# A minibinder against a leucine zipper domain-containing protein

The binder covered a largely helical surface, rich in basic side chains and interspersed with aromatic and aliphatic ones, on a leucine zipper domain-containing protein from Gammaproteobacteria. All structures and binding outcomes described here were computed rather than measured.

Target sequence: MNSHKHARLTPMGRALLVSRVLEMGWTVVAASHAAGISCRTGYKWLARFKAEGPSGLLDRSSRPRRMPRAMSAEEQSNLELLRRQRWPLWRIAMRAGRGMGTVSRCMKRLGLSRLASLEP

Starting binder, 67 residues: SSEHIEEIMRLAELIAENPGYLPSLEDYVEENFDDETFAKLMEAMFEMVDYGETLEEVRAKVEAILA

Predicted complex (target, then binder):
Amino acid sequence: MNSHKHARLTPMGRALLVSRVLEMGWTVVAASHAAGISCRTGYKWLARFKAEGPSGLLDRSSRPRRMPRAMSAEEQSNLELLRRQRWPLWRIAMRAGRGMGTVSRCMKRLGLSRLASLEP
Amino acid sequence: SSEHIEEIMRLAELIAENPGYLPSLEDYVEENFDDETFAKLMEAMFEMVDYGETLEEVRAKVEAILA
């Protein structure tokens, strides 16, 4: 099927592309090539993932409605521990099952937004 | 040019407050730059989001990319 350069990615294919880049360390170029899409399309899916987390990879009609969940003090402490291990925001969001915006606001509230400011 | 740098930095400031603005920057740079420059600008924005880089640090990257 690799001869068909207009293959449309499914949500699973989009998730695989994102995982290859973020978890496996592939370049976006390599991951896009393997998926049979342009590099621009690859960066578009990564941007949606960075903006919305895993739900950004779904088709719009399949996206769940927003389901607000308060973050407990225990959850916040767990996110802090991950950030102090110098985790990038995307990894924290994936581990916690939270949106990137939620984690970003939490890090700002805790004063942990800037990794370069953390202790060695 | 400098107009692009300023618009990219305006969008970067929005993204720093809310990563949900990433697709807006992606649309802007896709329309205005070749594939190589597009990739470099997107990578700079992803790094800003993930590592909490300052807008001053990000501007230096954008200026270097567009030099």

Each variant carried substitutions in the binder and was compared with its parent, the best design at that point.

## The rim and the surroundings of target Arg40

With p.Val49Ala + p.Glu57Val, predicted binding went down. Val49 had only grazed target Leu89 and Met100, while Glu57 in helix 4 had formed a salt bridge with target Arg114. Valine cannot supply that charge, a possible cause, but the variant could not be placed reliably and neither substitution was tested alone.

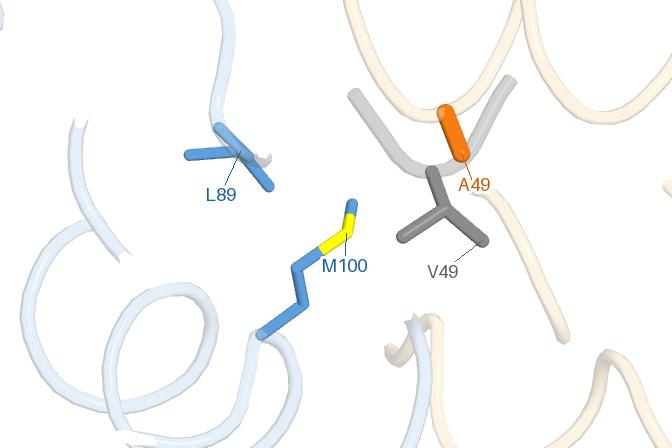
The p.Val49Ala site with target Leu89 and Met100, showing the old side chain in gray, the new in orange and target residues in blue. In every panel, a dashed line is a polar contact in that particular model; the text follows the consensus of the predictions, so the two can differ.

The predicted verdict on p.Glu30Lys was steady binding, and the parent was retained. In helix 2, Lys30 kept the backbone hydrogen bond to target Arg40 but lost the glutamate's packing on that residue and its salt bridge with target Lys44. These side-chain contacts therefore seemed dispensable.

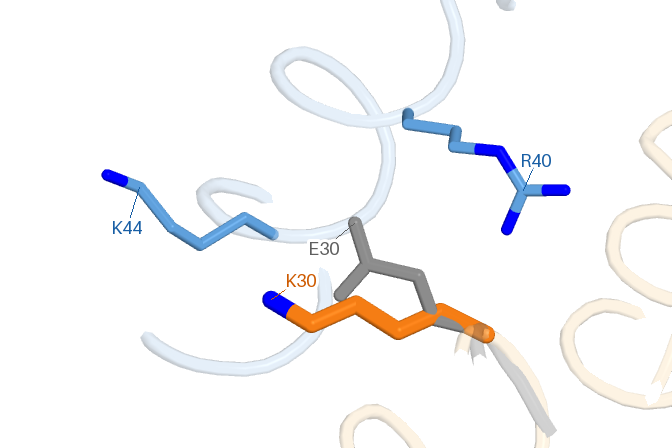
The p.Glu30Lys site with target Arg40 and Lys44.

For the p.Ala39Leu variant, the interface was predicted to bind worse. Ala39 in helix 3 had rested against target Tyr43. No dependable arrangement emerged for the variant, perhaps because leucine needed more room than this site offered.

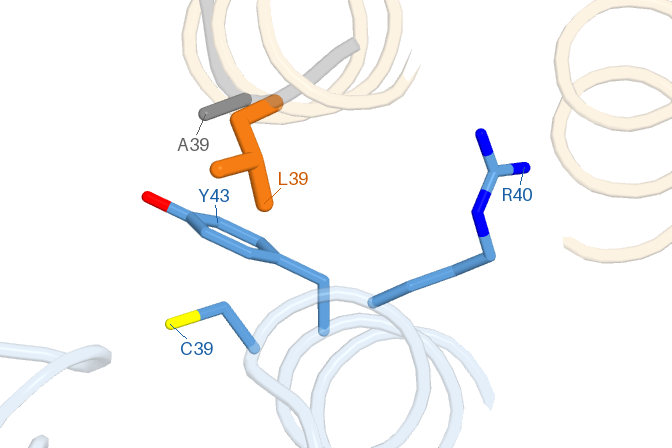
The p.Ala39Leu site with target Cys39, Arg40 and Tyr43.

## The face of binder helix 2

On this target, p.Pro23Val + p.Glu30Asp was a predicted improvement, and both were carried forward. Pro23 had packed against target Ala51, whereas Val23 only brushed target Arg48 and Ala51. The shorter Asp30 kept the backbone hydrogen bond, shifted its packing from target Arg40 to Lys44, and formed salt bridges with both. Binder Pro19 also gained contact with target Met100. The added charge pairing may have helped, although the two substitutions could not be separated.

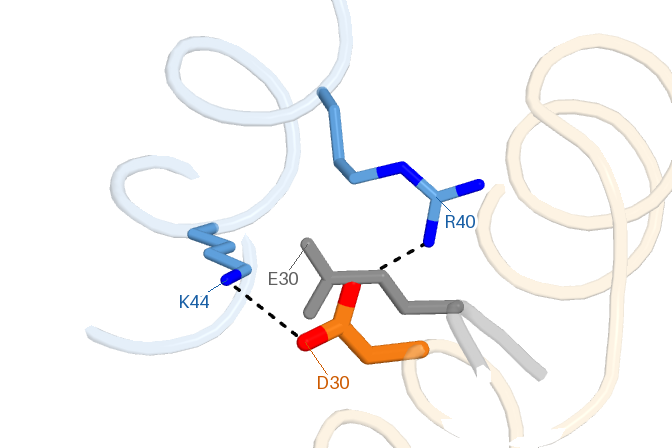
The p.Glu30Asp site with target Arg40 and Lys44.

When the binder took on p.Val23Ile, its modelled engagement was enhanced, giving a new parent. Isoleucine packed against target Arg48 and Ala51, which valine had scarcely reached. Its extra carbon probably filled a gap between the helices.

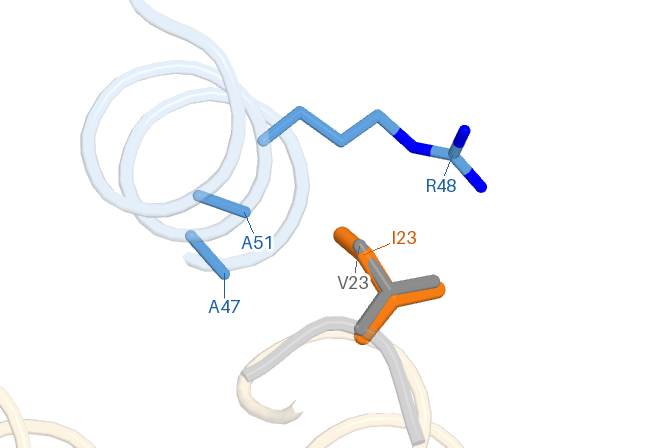
The p.Val23Ile site with target Ala47, Arg48 and Ala51.

As for p.Glu26Tyr, the binder was predicted to bind better, and the substitution was kept. Glu26 had lain against target Lys44 and Ala47. Tyr26 packed against target Tyr43 and Lys44 and hydrogen-bonded to the backbone of target Arg40. A broad ring tipped with a hydroxyl appeared to suit this site by combining packing with a polar anchor.

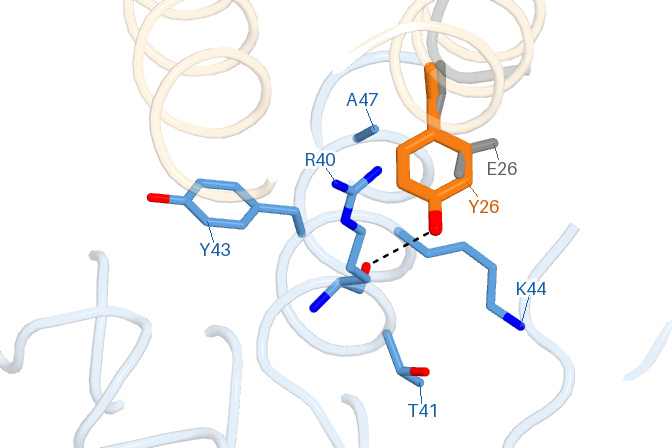
The p.Glu26Tyr site with target Arg40, Tyr43, Lys44 and Ala47.

## Binder helix 3 and its flanks

With p.Tyr51Arg + p.Leu55Trp, predicted binding went up, and this variant became the parent. Tyr51 had packed against target Pro88 and Leu115, sharing a main-chain hydrogen bond with the latter; Arg51 instead made a backbone hydrogen bond to target Arg86. Leu55 in helix 4 had lacked a consistent partner, but Trp55 lay against target Arg114, a pairing that generally suits aromatic rings.

Elsewhere, binder Ala16, Pro19 and Leu22 gained packing on target Arg114, Leu89 and Ala47, respectively. Binder Glu17 lost its salt bridge with target Lys108, Pro19 its contact with target Gly101, and Asp50 its backbone hydrogen bond to target Arg83. The benefit may have reflected this wider resettling and could not be assigned to either substitution.

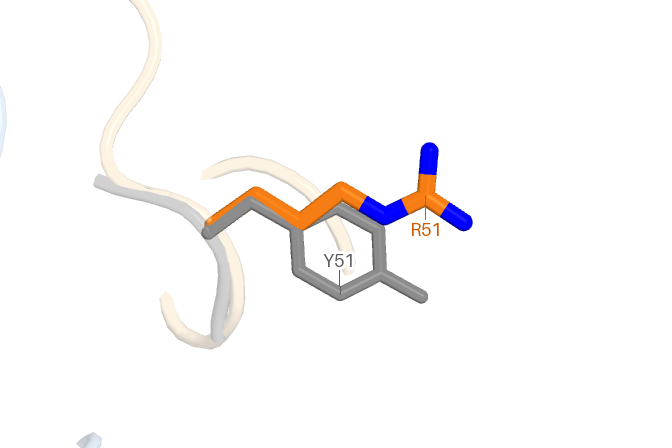
The p.Tyr51Arg site, with the old binder laid onto the new pose and no target residue near enough to draw.

The computed verdict on p.Met42Tyr + p.Gly52Lys was greatly worsened binding. Met42 had packed against target Tyr43, and Gly52, in a loop, had lightly touched target Arg86, Leu115 and Ala116. A rigid ring might have crowded the interface, or losing glycine might have strained the loop, but no trustworthy complex was available to distinguish these possibilities.

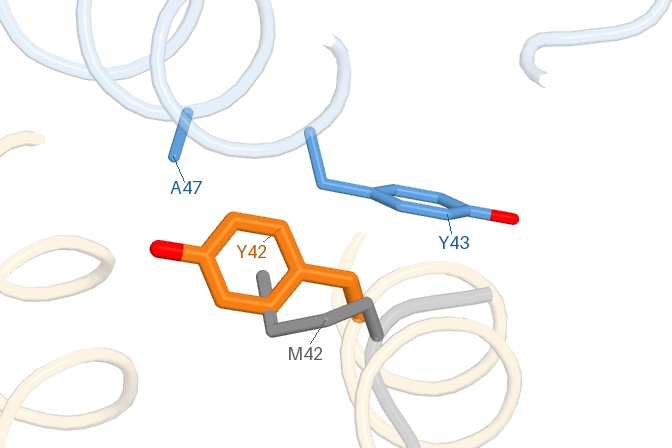
The p.Met42Tyr site with target Tyr43 and Ala47, the variant laid onto the parent's pose.

The p.Phe38Tyr + p.Asp50Leu interface was predicted to bind far worse, and its geometry remained uncertain. Phe38 had packed against target Arg40 and Tyr43, while Asp50 had formed a salt bridge with target Lys50 and a hydrogen bond to target Trp90. A leucine side chain can make neither polar interaction, and the added hydroxyl on Tyr38 may also have fitted poorly.

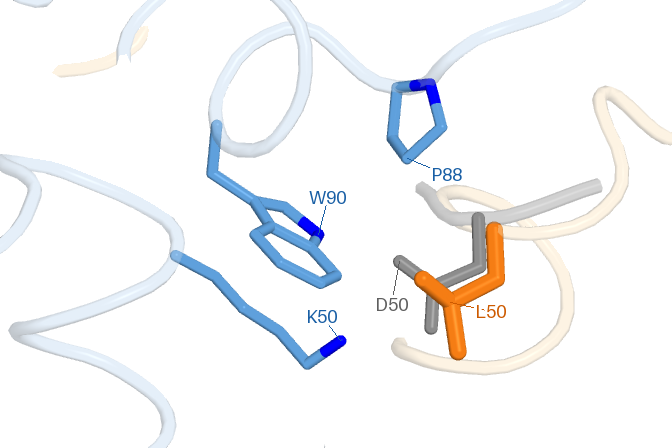
The p.Asp50Leu site with target Lys50, Pro88 and Trp90, the variant laid onto the parent's pose.

On the target, p.Phe33Arg + p.Asp35Asn was a large predicted impairment. Loop position 33 kept its backbone hydrogen bond to target Arg40, but the salt bridge from Asp35 to that arginine became a neutral hydrogen bond. The recently gained packing of binder Ala16, Pro19 and Leu22 also disappeared. Removing an acid while adding a base plausibly made this region less hospitable to the arginine.

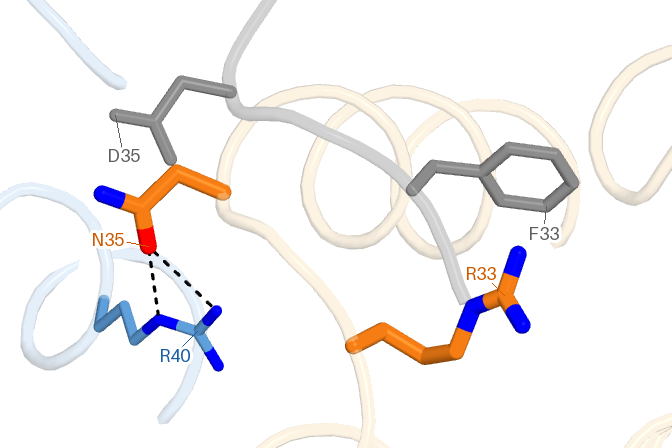
The p.Phe33Arg + p.Asp35Asn sites with target Arg40.

## The edge at binder helix 1

Once the binder took on p.Glu17Met, its expected engagement was impaired. Glu17 had only skimmed target Ser104 and Lys108, and methionine found no lasting partner. Binder Ala16 and Leu22 lost their respective contacts with target Arg114 and Ala47, suggesting an indirect effect that the local contacts did not explain.

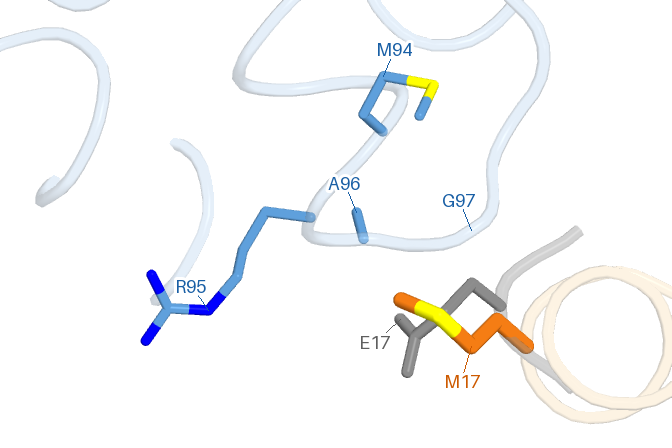
The p.Glu17Met site with target Met94, Arg95, Ala96 and Gly97, the old binder laid onto the new pose.

## Along the target helix bearing Tyr43

As for p.Tyr26His + p.Arg51Leu, predicted binding ended up far worse. His26 still touched target Lys44 but lost the packing on target Tyr43 and the hydrogen bond to the backbone of target Arg40, probably through shorter reach. Leu51 gave up the backbone hydrogen bond and made only glancing contact with target Arg86 and Leu115. Binder Glu17 regained its salt bridge with target Lys108, while binder Pro19 left target Leu89. Either substitution could have driven the decline.

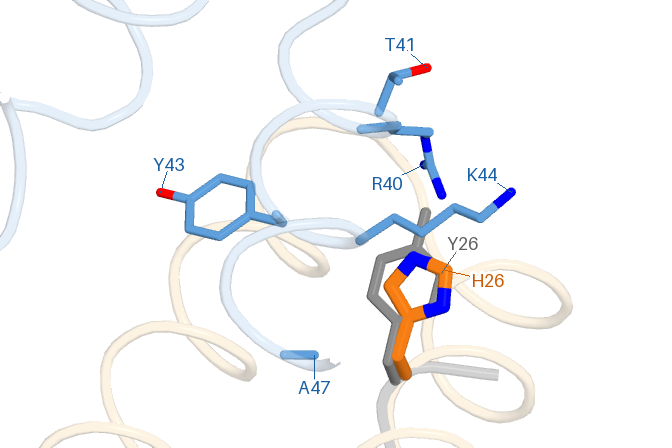
The p.Tyr26His site with target Arg40, Tyr43, Lys44 and Ala47.

With p.Phe46His, predicted binding went down sharply. Phe46 in helix 3 had nestled among target Tyr43, Leu46, Ala47 and Lys50. The variant yielded no convincing placement, but a smaller, polar ring was presumably a poor match for this largely nonpolar patch.

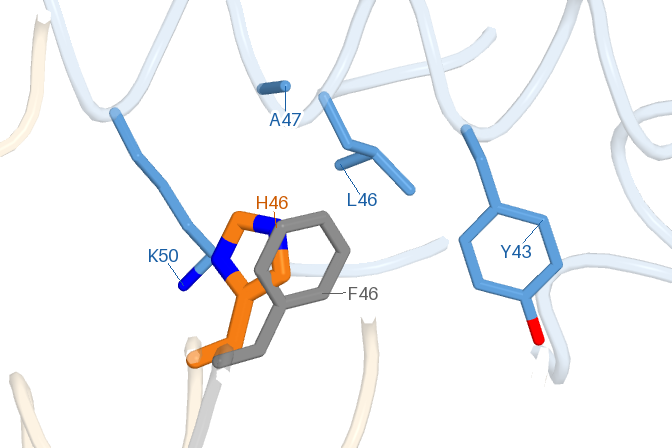
The p.Phe46His site with target Tyr43, Leu46, Ala47 and Lys50, the variant laid onto the parent's pose.

The modelled verdict on p.Ile23Asn was worsened binding. In the parent, Ile23 packed against target Arg48, Ala51 and Glu52; asparagine offered only a hydrogen bond to the last. Although binder Glu17 recovered its salt bridge with target Lys108, nonpolar bulk at position 23 seemed more valuable, consistent with the earlier advantage of isoleucine over valine.

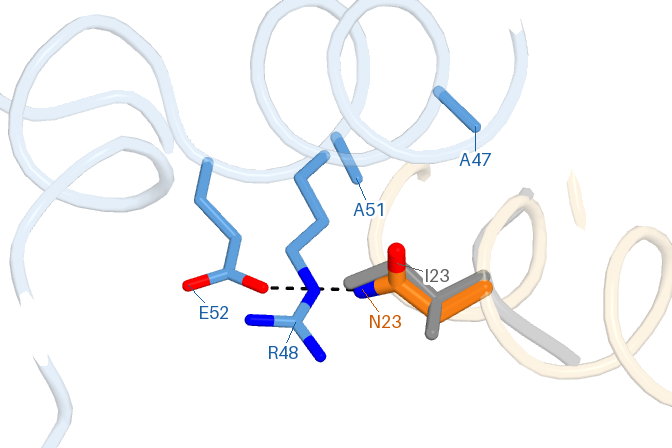
The p.Ile23Asn site with target Ala47, Arg48, Ala51 and Glu52.

For the p.Glu43Lys variant, the interface was computed to bind far worse. Binder Glu43 in helix 3 had both packed against and hydrogen-bonded to target Tyr43, whereas lysine held no stable contact. Its side chain cannot accept a hydrogen bond from tyrosine, and its charge may have been unwelcome on this basic surface. Binder Leu22 also lost contact with target Ala47.

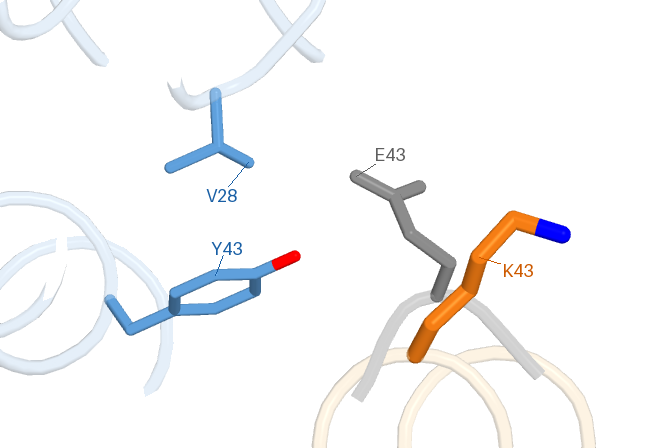
The p.Glu43Lys site with target Val28 and Tyr43.

Against the target, p.Leu22Phe + p.Met42Val was a severe predicted impairment. Leu22 in helix 2 had packed against target Ala47 and Lys50, and Met42 against target Tyr43. Phenylalanine may have been too bulky or valine too short, but the variant's position on the target was unresolved.

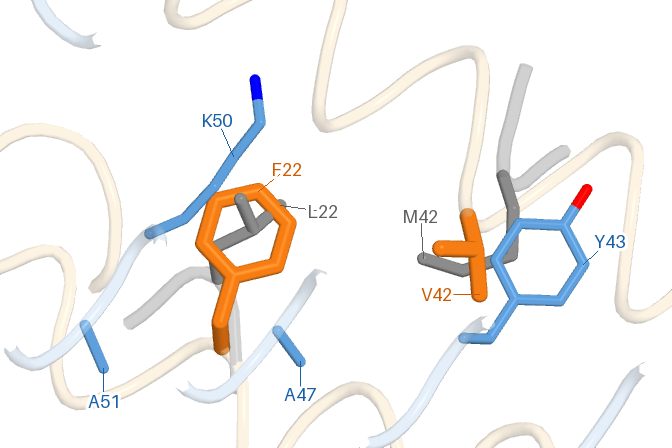
The p.Leu22Phe + p.Met42Val sites with target Tyr43, Ala47, Lys50 and Ala51.

## The interface as a whole

The best design carried p.Pro23Ile + p.Glu26Tyr + p.Glu30Asp + p.Tyr51Arg + p.Leu55Trp. It was predicted to bind far better than the starting binder, with a confidently modelled interface.

Final binder: SSEHIEEIMRLAELIAENPGYLISLYDYVDENFDDETFAKLMEAMFEMVDRGETWEEVRAKVEAILA

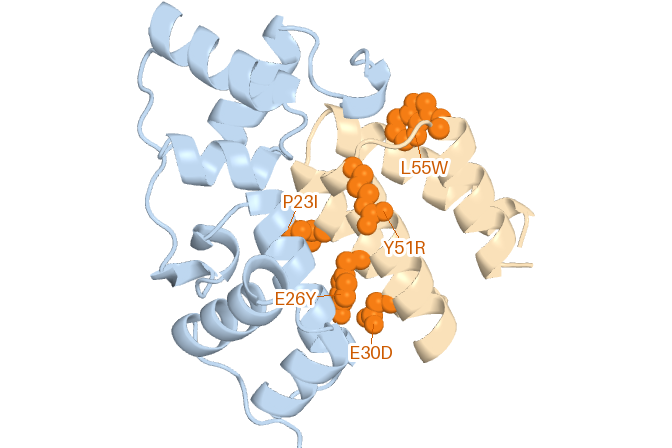
The final complex, with the target pale blue, the binder pale orange and side chains that differ from the start as orange spheres.

The predictions favored a binder whose helices 2 and 3 packed closely along the target helix bearing Tyr43. Single substitutions supported a bulky aliphatic Ile23, an aromatic, hydrogen-bonding Tyr26, a small Ala39, an acidic Glu43 and a nonpolar Phe46. Binder Leu22, Phe38 and Met42 completed this face, although they were tested only in paired substitutions.

Around that core, with the same caveat, the predictions favored binder Asp30 and Asp35 beside target Arg40, Asp50 beside target Lys50 and Trp90, and Arg51 together with Trp55 near target Arg86 and Arg114. Binder position 30 tolerated lysine, whereas Glu17 was better retained than replaced by methionine. The changes to avoid in the binder were added bulk at position 39, polar replacements at 23 or 46, charge reversal at 43, and a more positive segment around 33 and 35.